Recognition of a Helicobacter hepaticus N-acetyltransferase domain by a minibinder

A tryptophan on a β-strand, with a tyrosine from a helix close by, marked the binding site on the N-acetyltransferase domain of the probable glutamine-hydrolyzing GMP synthase of Helicobacter hepaticus. The structures and effects described here came from a predictive model, and binding was never measured.

Target sequence: VFLRPYTQADFAALHKIVSDKETMYAWGQGFSKKQSQEWLDKQLAHYQQYGFGIWAIIEKQSGAIIGNAGLNHTEISLKGKTQKIVEIGYLLHRDFWGKGYGSEVARMCVKYGFETLGLEEVYCLIKEDNTASIKVAKRLEMQKVGEYPKPYKGKKISHLVFRLEKK

Starting 64-residue minibinder: MSEEAREELERELEELRRRYQRRHGLPVIGADAAQKARVYLEFLRARGIRDDYERLKRLYERYR

Predicted starting complex, target first:
Amino acid sequence: VFLRPYTQADFAALHKIVSDKETMYAWGQGFSKKQSQEWLDKQLAHYQQYGFGIWAIIEKQSGAIIGNAGLNHTEISLKGKTQKIVEIGYLLHRDFWGKGYGSEVARMCVKYGFETLGLEEVYCLIKEDNTASIKVAKRLEMQKVGEYPKPYKGKKISHLVFRLEKK
Amino acid sequence: MSEEAREELERELEELRRRYQRRHGLPVIGADAAQKARVYLEFLRARGIRDDYERLKRLYERYR
Repeated sequence: VFLRPYTQADFAALHKIVSDKETMYAWGQGFSKKQSQEWLDKQLAHYQQYGFGIWAIIEKQSGAIIGNAGLNHTEISLKGKTQKIVEIGYLLHRDFWGKGYGSEVARMCVKYGFETLGLEEVYCLIKEDNTASIKVAKRLEMQKVGEYPKPYKGKKISHLVFRLEKK
Repeated sequence: MSEEAREELERELEELRRRYQRRHGLPVIGADAAQKARVYLEFLRARGIRDDYERLKRLYERYR
């Protein structure tokens, strides 16, 4: 696979992925068209402000968008201290699970963060029941450094906080 | 395609990356030169950056 920025022309492909309830199980439900457009607008703005963000995952053979992967600025609270971090994240349409793509794109994002952005560390925030993503974080040798409650549908859901330091 | 054409395309792609990446989110990660060129052509076209678009298009067509 390779990663490229989203554009407005990608809206229909993005929406097909993020509206699928099974693909989005960790989020509780799929996105509406309004939510998909808001997410896309947020990514386009993030690219413009920072030069990176969450990108489209492209399957090389078909040229199809199969998911999202990238890096973004966020803020977490660990041990009572608020800190700004760069997190890596990915989402694959359910049809592309179990093919090693999750590990592949996570490694690509880590490499980009360390080598191109010059980051000293990257983070993952992983819902505690997302065993597949936790396995990817462990394969990357990321260390669990805490937990962080994230809002989901008006409540807070605990996420494991993983960190990888540049060697 | 010639080795000259490939090298020229790759140099232009790297120059465009340096010029636009930080402010416009133009990274294409894990892609070959043809894949990068297609992404950059669409980026340049959409923003009306005519001189860079026409130069990259010419190089891409020679490479193809």

The binder laid a loop across these two target residues, W55 and Y112, and paired its backbone with the target strand at L3. Its second helix rested on the target's F2 and R4.

Step 1. P27V replaced a binder loop proline that lay against the target's W55 and Y112. The change was predicted to stabilize the complex greatly and was carried forward. Valine touched the same two rings, so the gain may have come from a better fit, or from a backbone freed of proline's constraint.

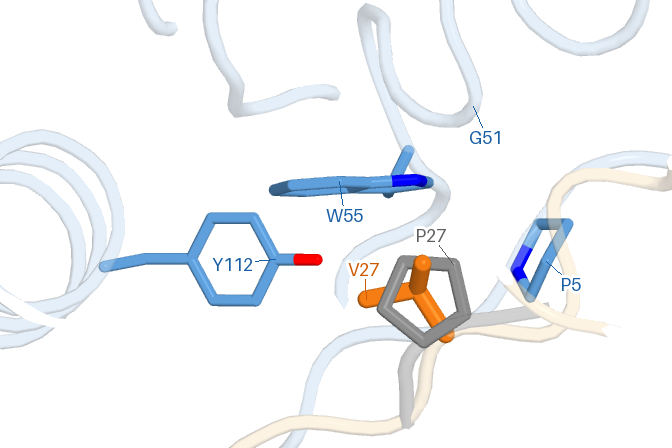
P27V beside target residues W55 and Y112, with the old side chain in gray, the new one in orange and the target's residues in blue. Only one of the repeated predictions is pictured each time, with dashes for its possible hydrogen bonds; the description keeps to bonds found in a majority of the models.

Step 2. I29W enlarged the loop residue that made the backbone hydrogen bond to the target's L3 and nestled among L3, W55, M108 and Y112. The modelled interaction got much weaker. Tryptophan kept that bond, reached the target's K111 and hydrogen-bonded to the backbone of M108, but lost W55. The indole was probably too bulky to sit where isoleucine had.

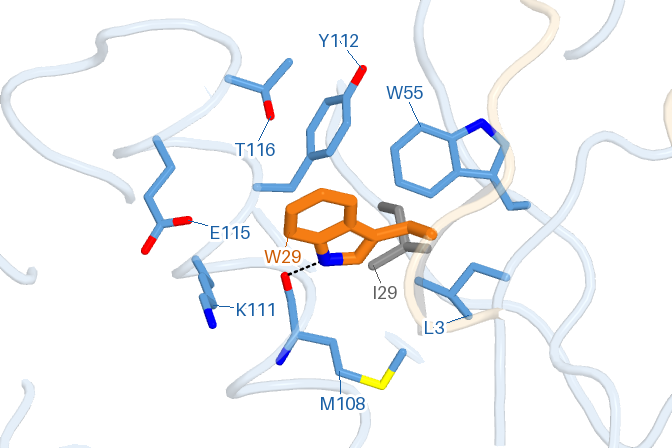
I29W among target residues L3, W55, M108, K111 and Y112.

Step 3. I29M put a flexible chain into the same hydrophobic pocket, while A31G removed a loop methyl group that touched the target's F2. Together they were predicted to impair binding. Methionine kept isoleucine's partners, but glycine hardly reached F2. Elsewhere, binder Q35 lost a contact with target K60, and binder Q21 gained a hydrogen bond to the backbone of target G51. Looser packing at either changed position could have been responsible.

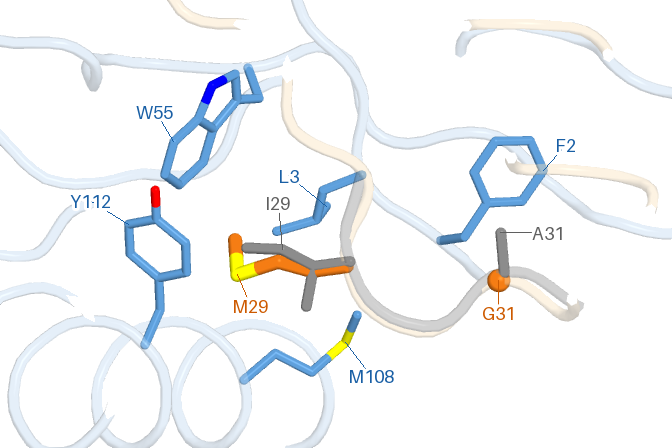
I29M and A31G with target residues F2, L3, W55, M108 and Y112.

Step 4. A31D placed a charge where alanine met the target's F2, and V39A shortened a second-helix residue resting on the target's R4. The pair was predicted to destabilize the complex severely, and the binder could not be placed reliably. A carboxylate against an aromatic ring and lost packing on R4 were both plausible causes.

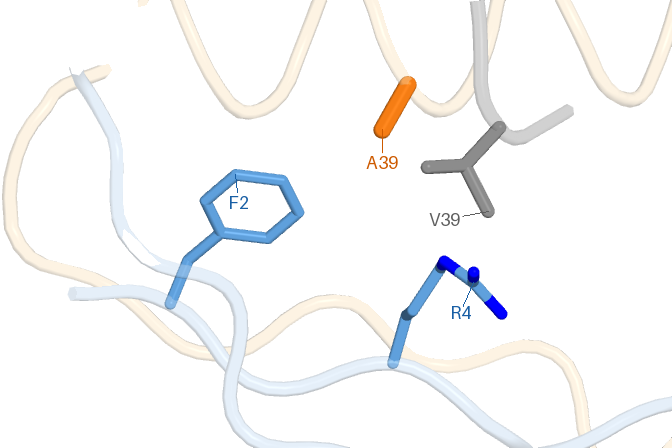
V39A near target residues F2 and R4.

Step 5. V27L lengthened the binder side chain lying on the target's W55 and Y112. This was predicted to diminish binding sharply. Leucine still touched both rings, while binder Q21 gained a bond to the target's G51 backbone and binder V39 reached F2. These contacts did not explain the loss, though branching one carbon farther out may have suited the surface poorly.

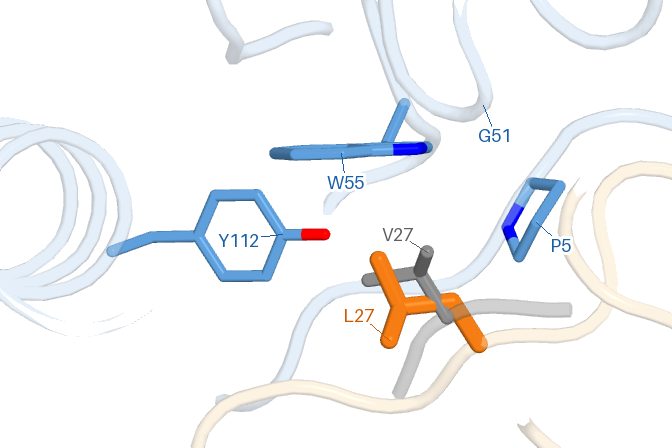
V27L with target residues P5, G51, W55 and Y112.

Step 6. Q21M replaced a loop glutamine hydrogen-bonded to the target's Y112, and Q35R a second-helix glutamine lying against its F2 and K60. The modelled interaction got weaker. Methionine gave up the bond and settled on target T116, while arginine kept both contacts and bonded to the K60 backbone. The cost may have lain in the missing tyrosine bond or in placing a positive charge beside lysine.

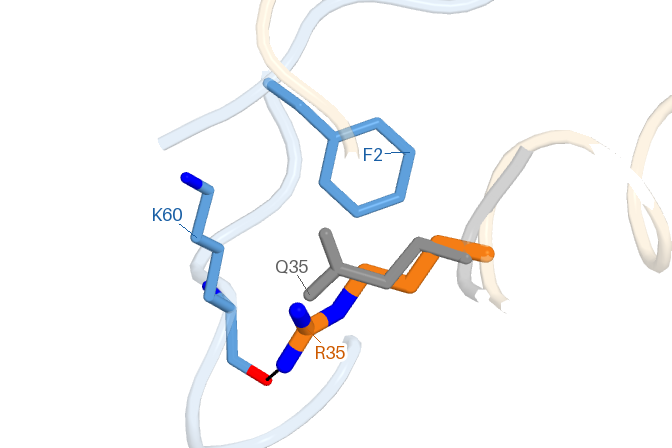
Q35R beside target residues F2 and K60.

Step 7. A31S and Q35L altered two binder residues touching the target's F2, the second of which also met K60. A large destabilization of the complex was predicted. Both new side chains kept their partners, leaving no clear explanation. A hydroxyl may have been unwelcome against phenylalanine, but neither change was tried alone.

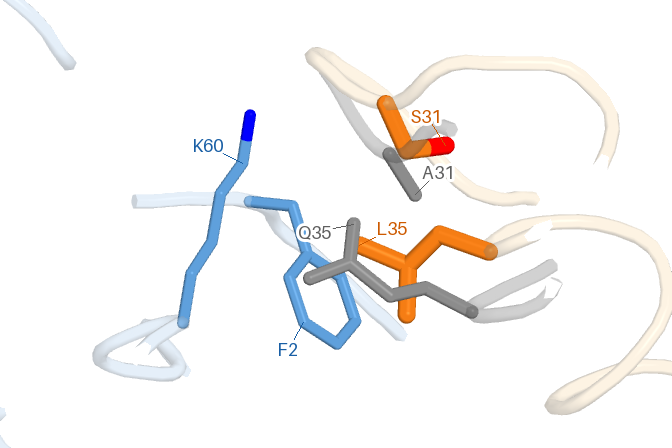
Q35L and A31S with target residues F2 and K60.

Step 8. I29K brought a charge to the binder position enclosed by the target's L3, W55, M108 and Y112, and A31V added bulk against F2. The combination was predicted to impair binding severely, and no dependable bound arrangement emerged. Burying lysine among nonpolar groups is usually costly, although crowding by valine could also have contributed.

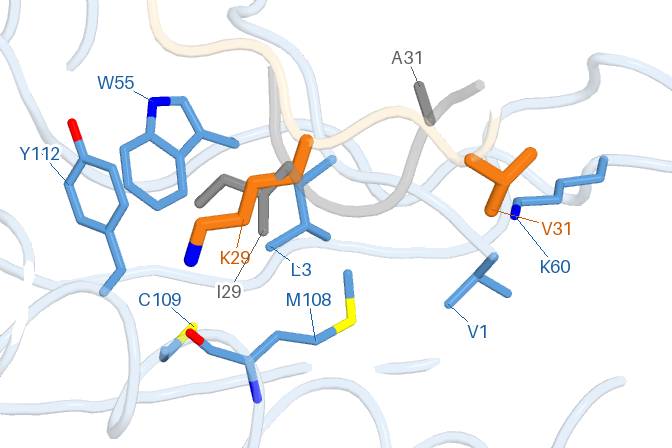
I29K and A31V laid onto the earlier design's pose, with target residues including L3, W55, M108 and Y112.

Step 9. Q35I made the helix residue beside the target's F2 and K60 nonpolar. Predicted binding was essentially unchanged, and glutamine stayed. Isoleucine held on to F2 but not K60, suggesting that neither the amide nor the lysine contact was essential here.

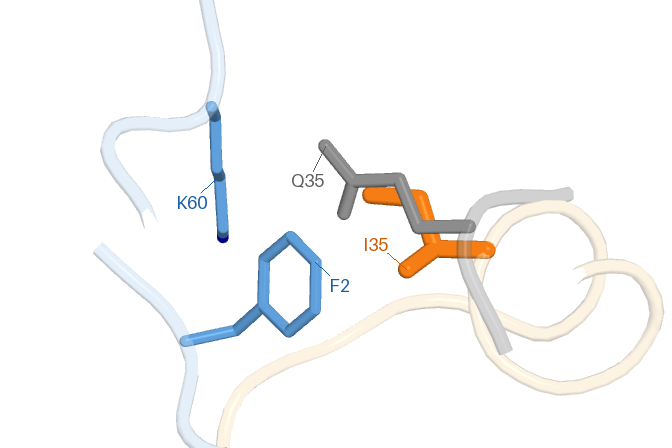
Q35I next to target residues F2 and K60.

Step 10. R22K changed a loop residue that only grazed the target's Y47, Q48, Y50 and G51, while V27E put an acid against W55 and Y112. The modelled interaction stayed about as strong, and neither change was kept. Lysine remained peripheral. Glutamate lay on both rings and hydrogen-bonded to Y112, as binder Q21 switched from that tyrosine to the G51 backbone. Its methylene groups and new bond may together have substituted for valine.

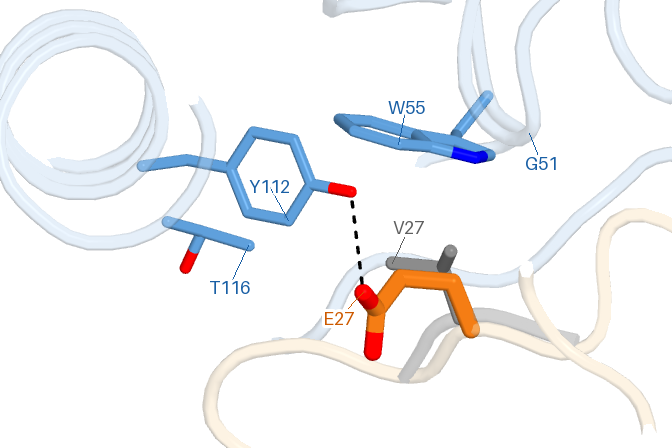
V27E with target residues G51, W55, Y112 and T116.

Step 11. R19K, in the binder's first helix, and L59A, in its third, changed residues with no lasting contact to the target. The pair was predicted to improve binding, and both joined V27 in the best design so far. Neither new residue engaged the target steadily either. An indirect effect on the binder's fold was possible, but could not be assigned to one change.

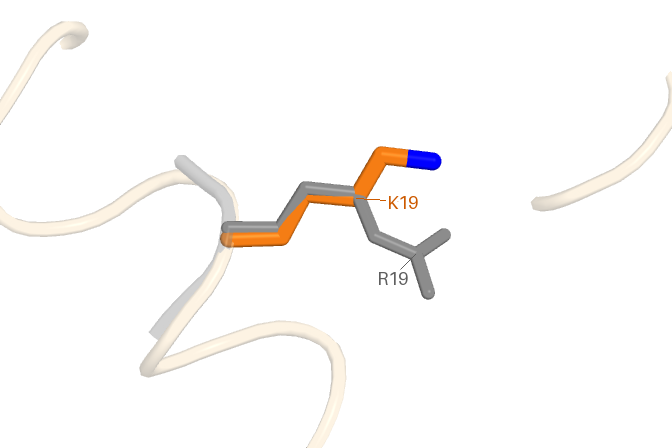
R19K, with no target residue near enough to be drawn.

Step 12. H24Y enlarged a loop residue that brushed the target's Y47 and Q48, and Q35R again replaced the glutamine against F2 and K60. Relative to the best design so far, the modelled interaction got far weaker. Tyrosine stayed at the margin, and arginine again added a bond to the K60 backbone. Both variants carrying R35 had now lost ground, which fitted charge repulsion without proving it.

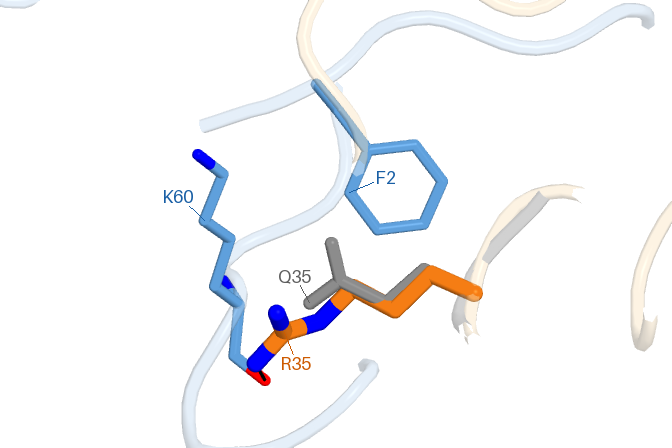
Q35R with target residues F2 and K60.

Step 13. V27F and I29Y put aromatic rings at the two loop positions that shared the target's W55 and Y112. They were predicted to diminish binding greatly, and the binder's placement became uncertain. Overcrowding seemed likely, since leucine at 27 and tryptophan at 29 had each fared badly alone.

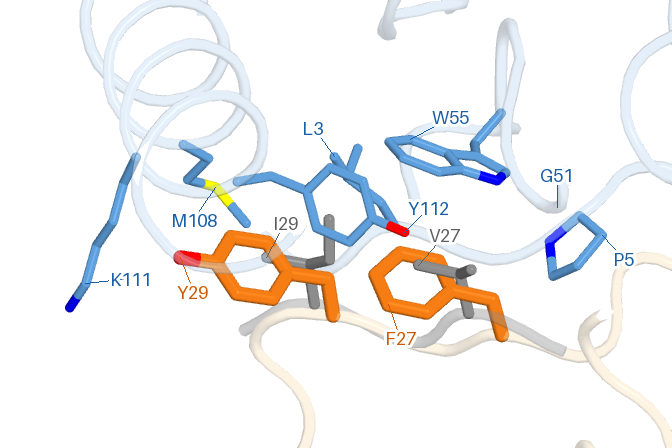
I29Y and V27F among target residues L3, W55, M108 and Y112.

Step 14. Q35E turned the amide beside the target's F2 and K60 into a carboxylate. The predicted stability of the complex hardly moved, so glutamine was retained. Glutamate kept both contacts and formed a salt bridge with K60, whose benefit was perhaps offset by the cost of shedding water.

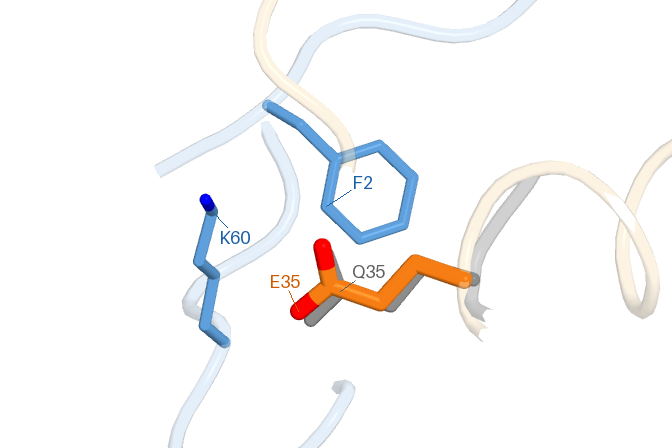
Q35E beside target residues F2 and K60.

Step 15. I29M was made alone, in the pocket formed by the target's L3, W55, M108 and Y112. It was predicted to destabilize the complex. Methionine preserved all those contacts and the backbone bond, so hydrophobicity was apparently not enough. Isoleucine's stiffer, β-branched shape probably suited both the pocket and the strand-like pairing.

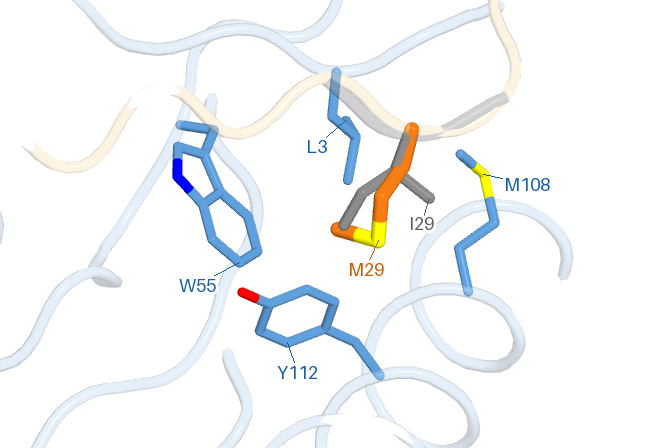
I29M among target residues L3, W55, M108 and Y112.

Step 16. Q21E charged the binder residue hydrogen-bonded to the target's Y112, and V27L extended the valine on W55 and Y112. The modelled interaction became much weaker, with no trustworthy pose to inspect. Leucine was the likelier cause, given its effect in step 5.

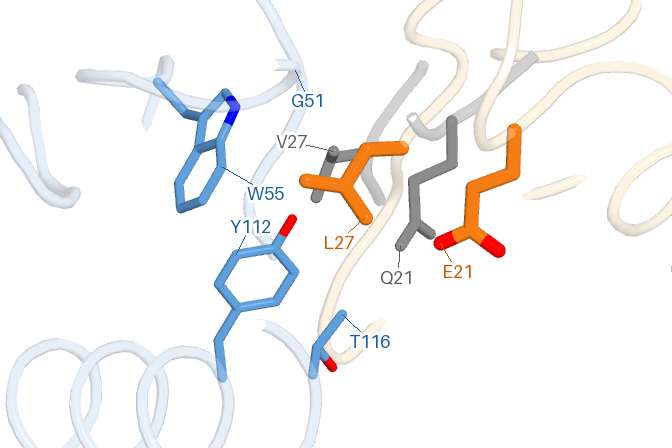
V27L and Q21E with target residues G51, W55, Y112 and T116.

Step 17. Q21E alone replaced the glutamine bonded to the target's Y112, leaving binder V27 in place. The change was predicted to boost binding and was kept. Glutamate retained a hydrogen bond and also lay against the tyrosine, and its carboxylate was probably a better acceptor for the phenolic hydroxyl. Leucine had apparently masked this benefit in the previous step.

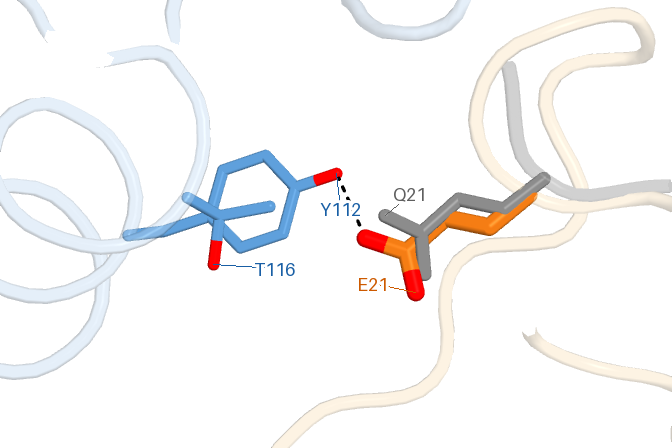
Q21E beside target residues Y112 and T116.

The best design overall came from step 17 and carried R19K, Q21E, P27V and L59A. Its interface was modelled with confidence, and it was predicted to bind far better than the starting design.

Final sequence: MSEEAREELERELEELRRKYERRHGLVVIGADAAQKARVYLEFLRARGIRDDYERLKRAYERYR

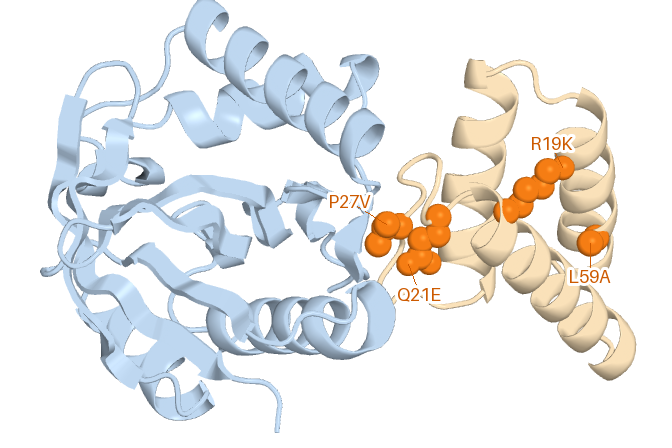
The final complex, with the target in pale blue, the binder in pale orange and side chains that differ from the start as orange spheres.

The predictions favored a binder loop held by backbone hydrogen bonds, from I29 to the target's L3 and from G30 to its K60, with compact side chains facing W55 and Y112. Position 29 did best with isoleucine: methionine fell short, and tryptophan far short. Position 27 favored valine over proline or leucine, although glutamate was tolerated alongside R22K. At position 21, glutamate was the preferred partner for the target's Y112.

Around the target's F2 and R4, the favored design retained V28, A31 and V39. Every variant that altered A31 lost ground, though always with a second change. Position 35 accepted glutamine, isoleucine or glutamate, whereas arginine and leucine appeared only in unfavorable pairs. The predictions also argued against paired aromatics at 27 and 29 and, less directly, a buried charge at 29. At the center of this site, they rewarded side-chain shape more consistently than added contacts.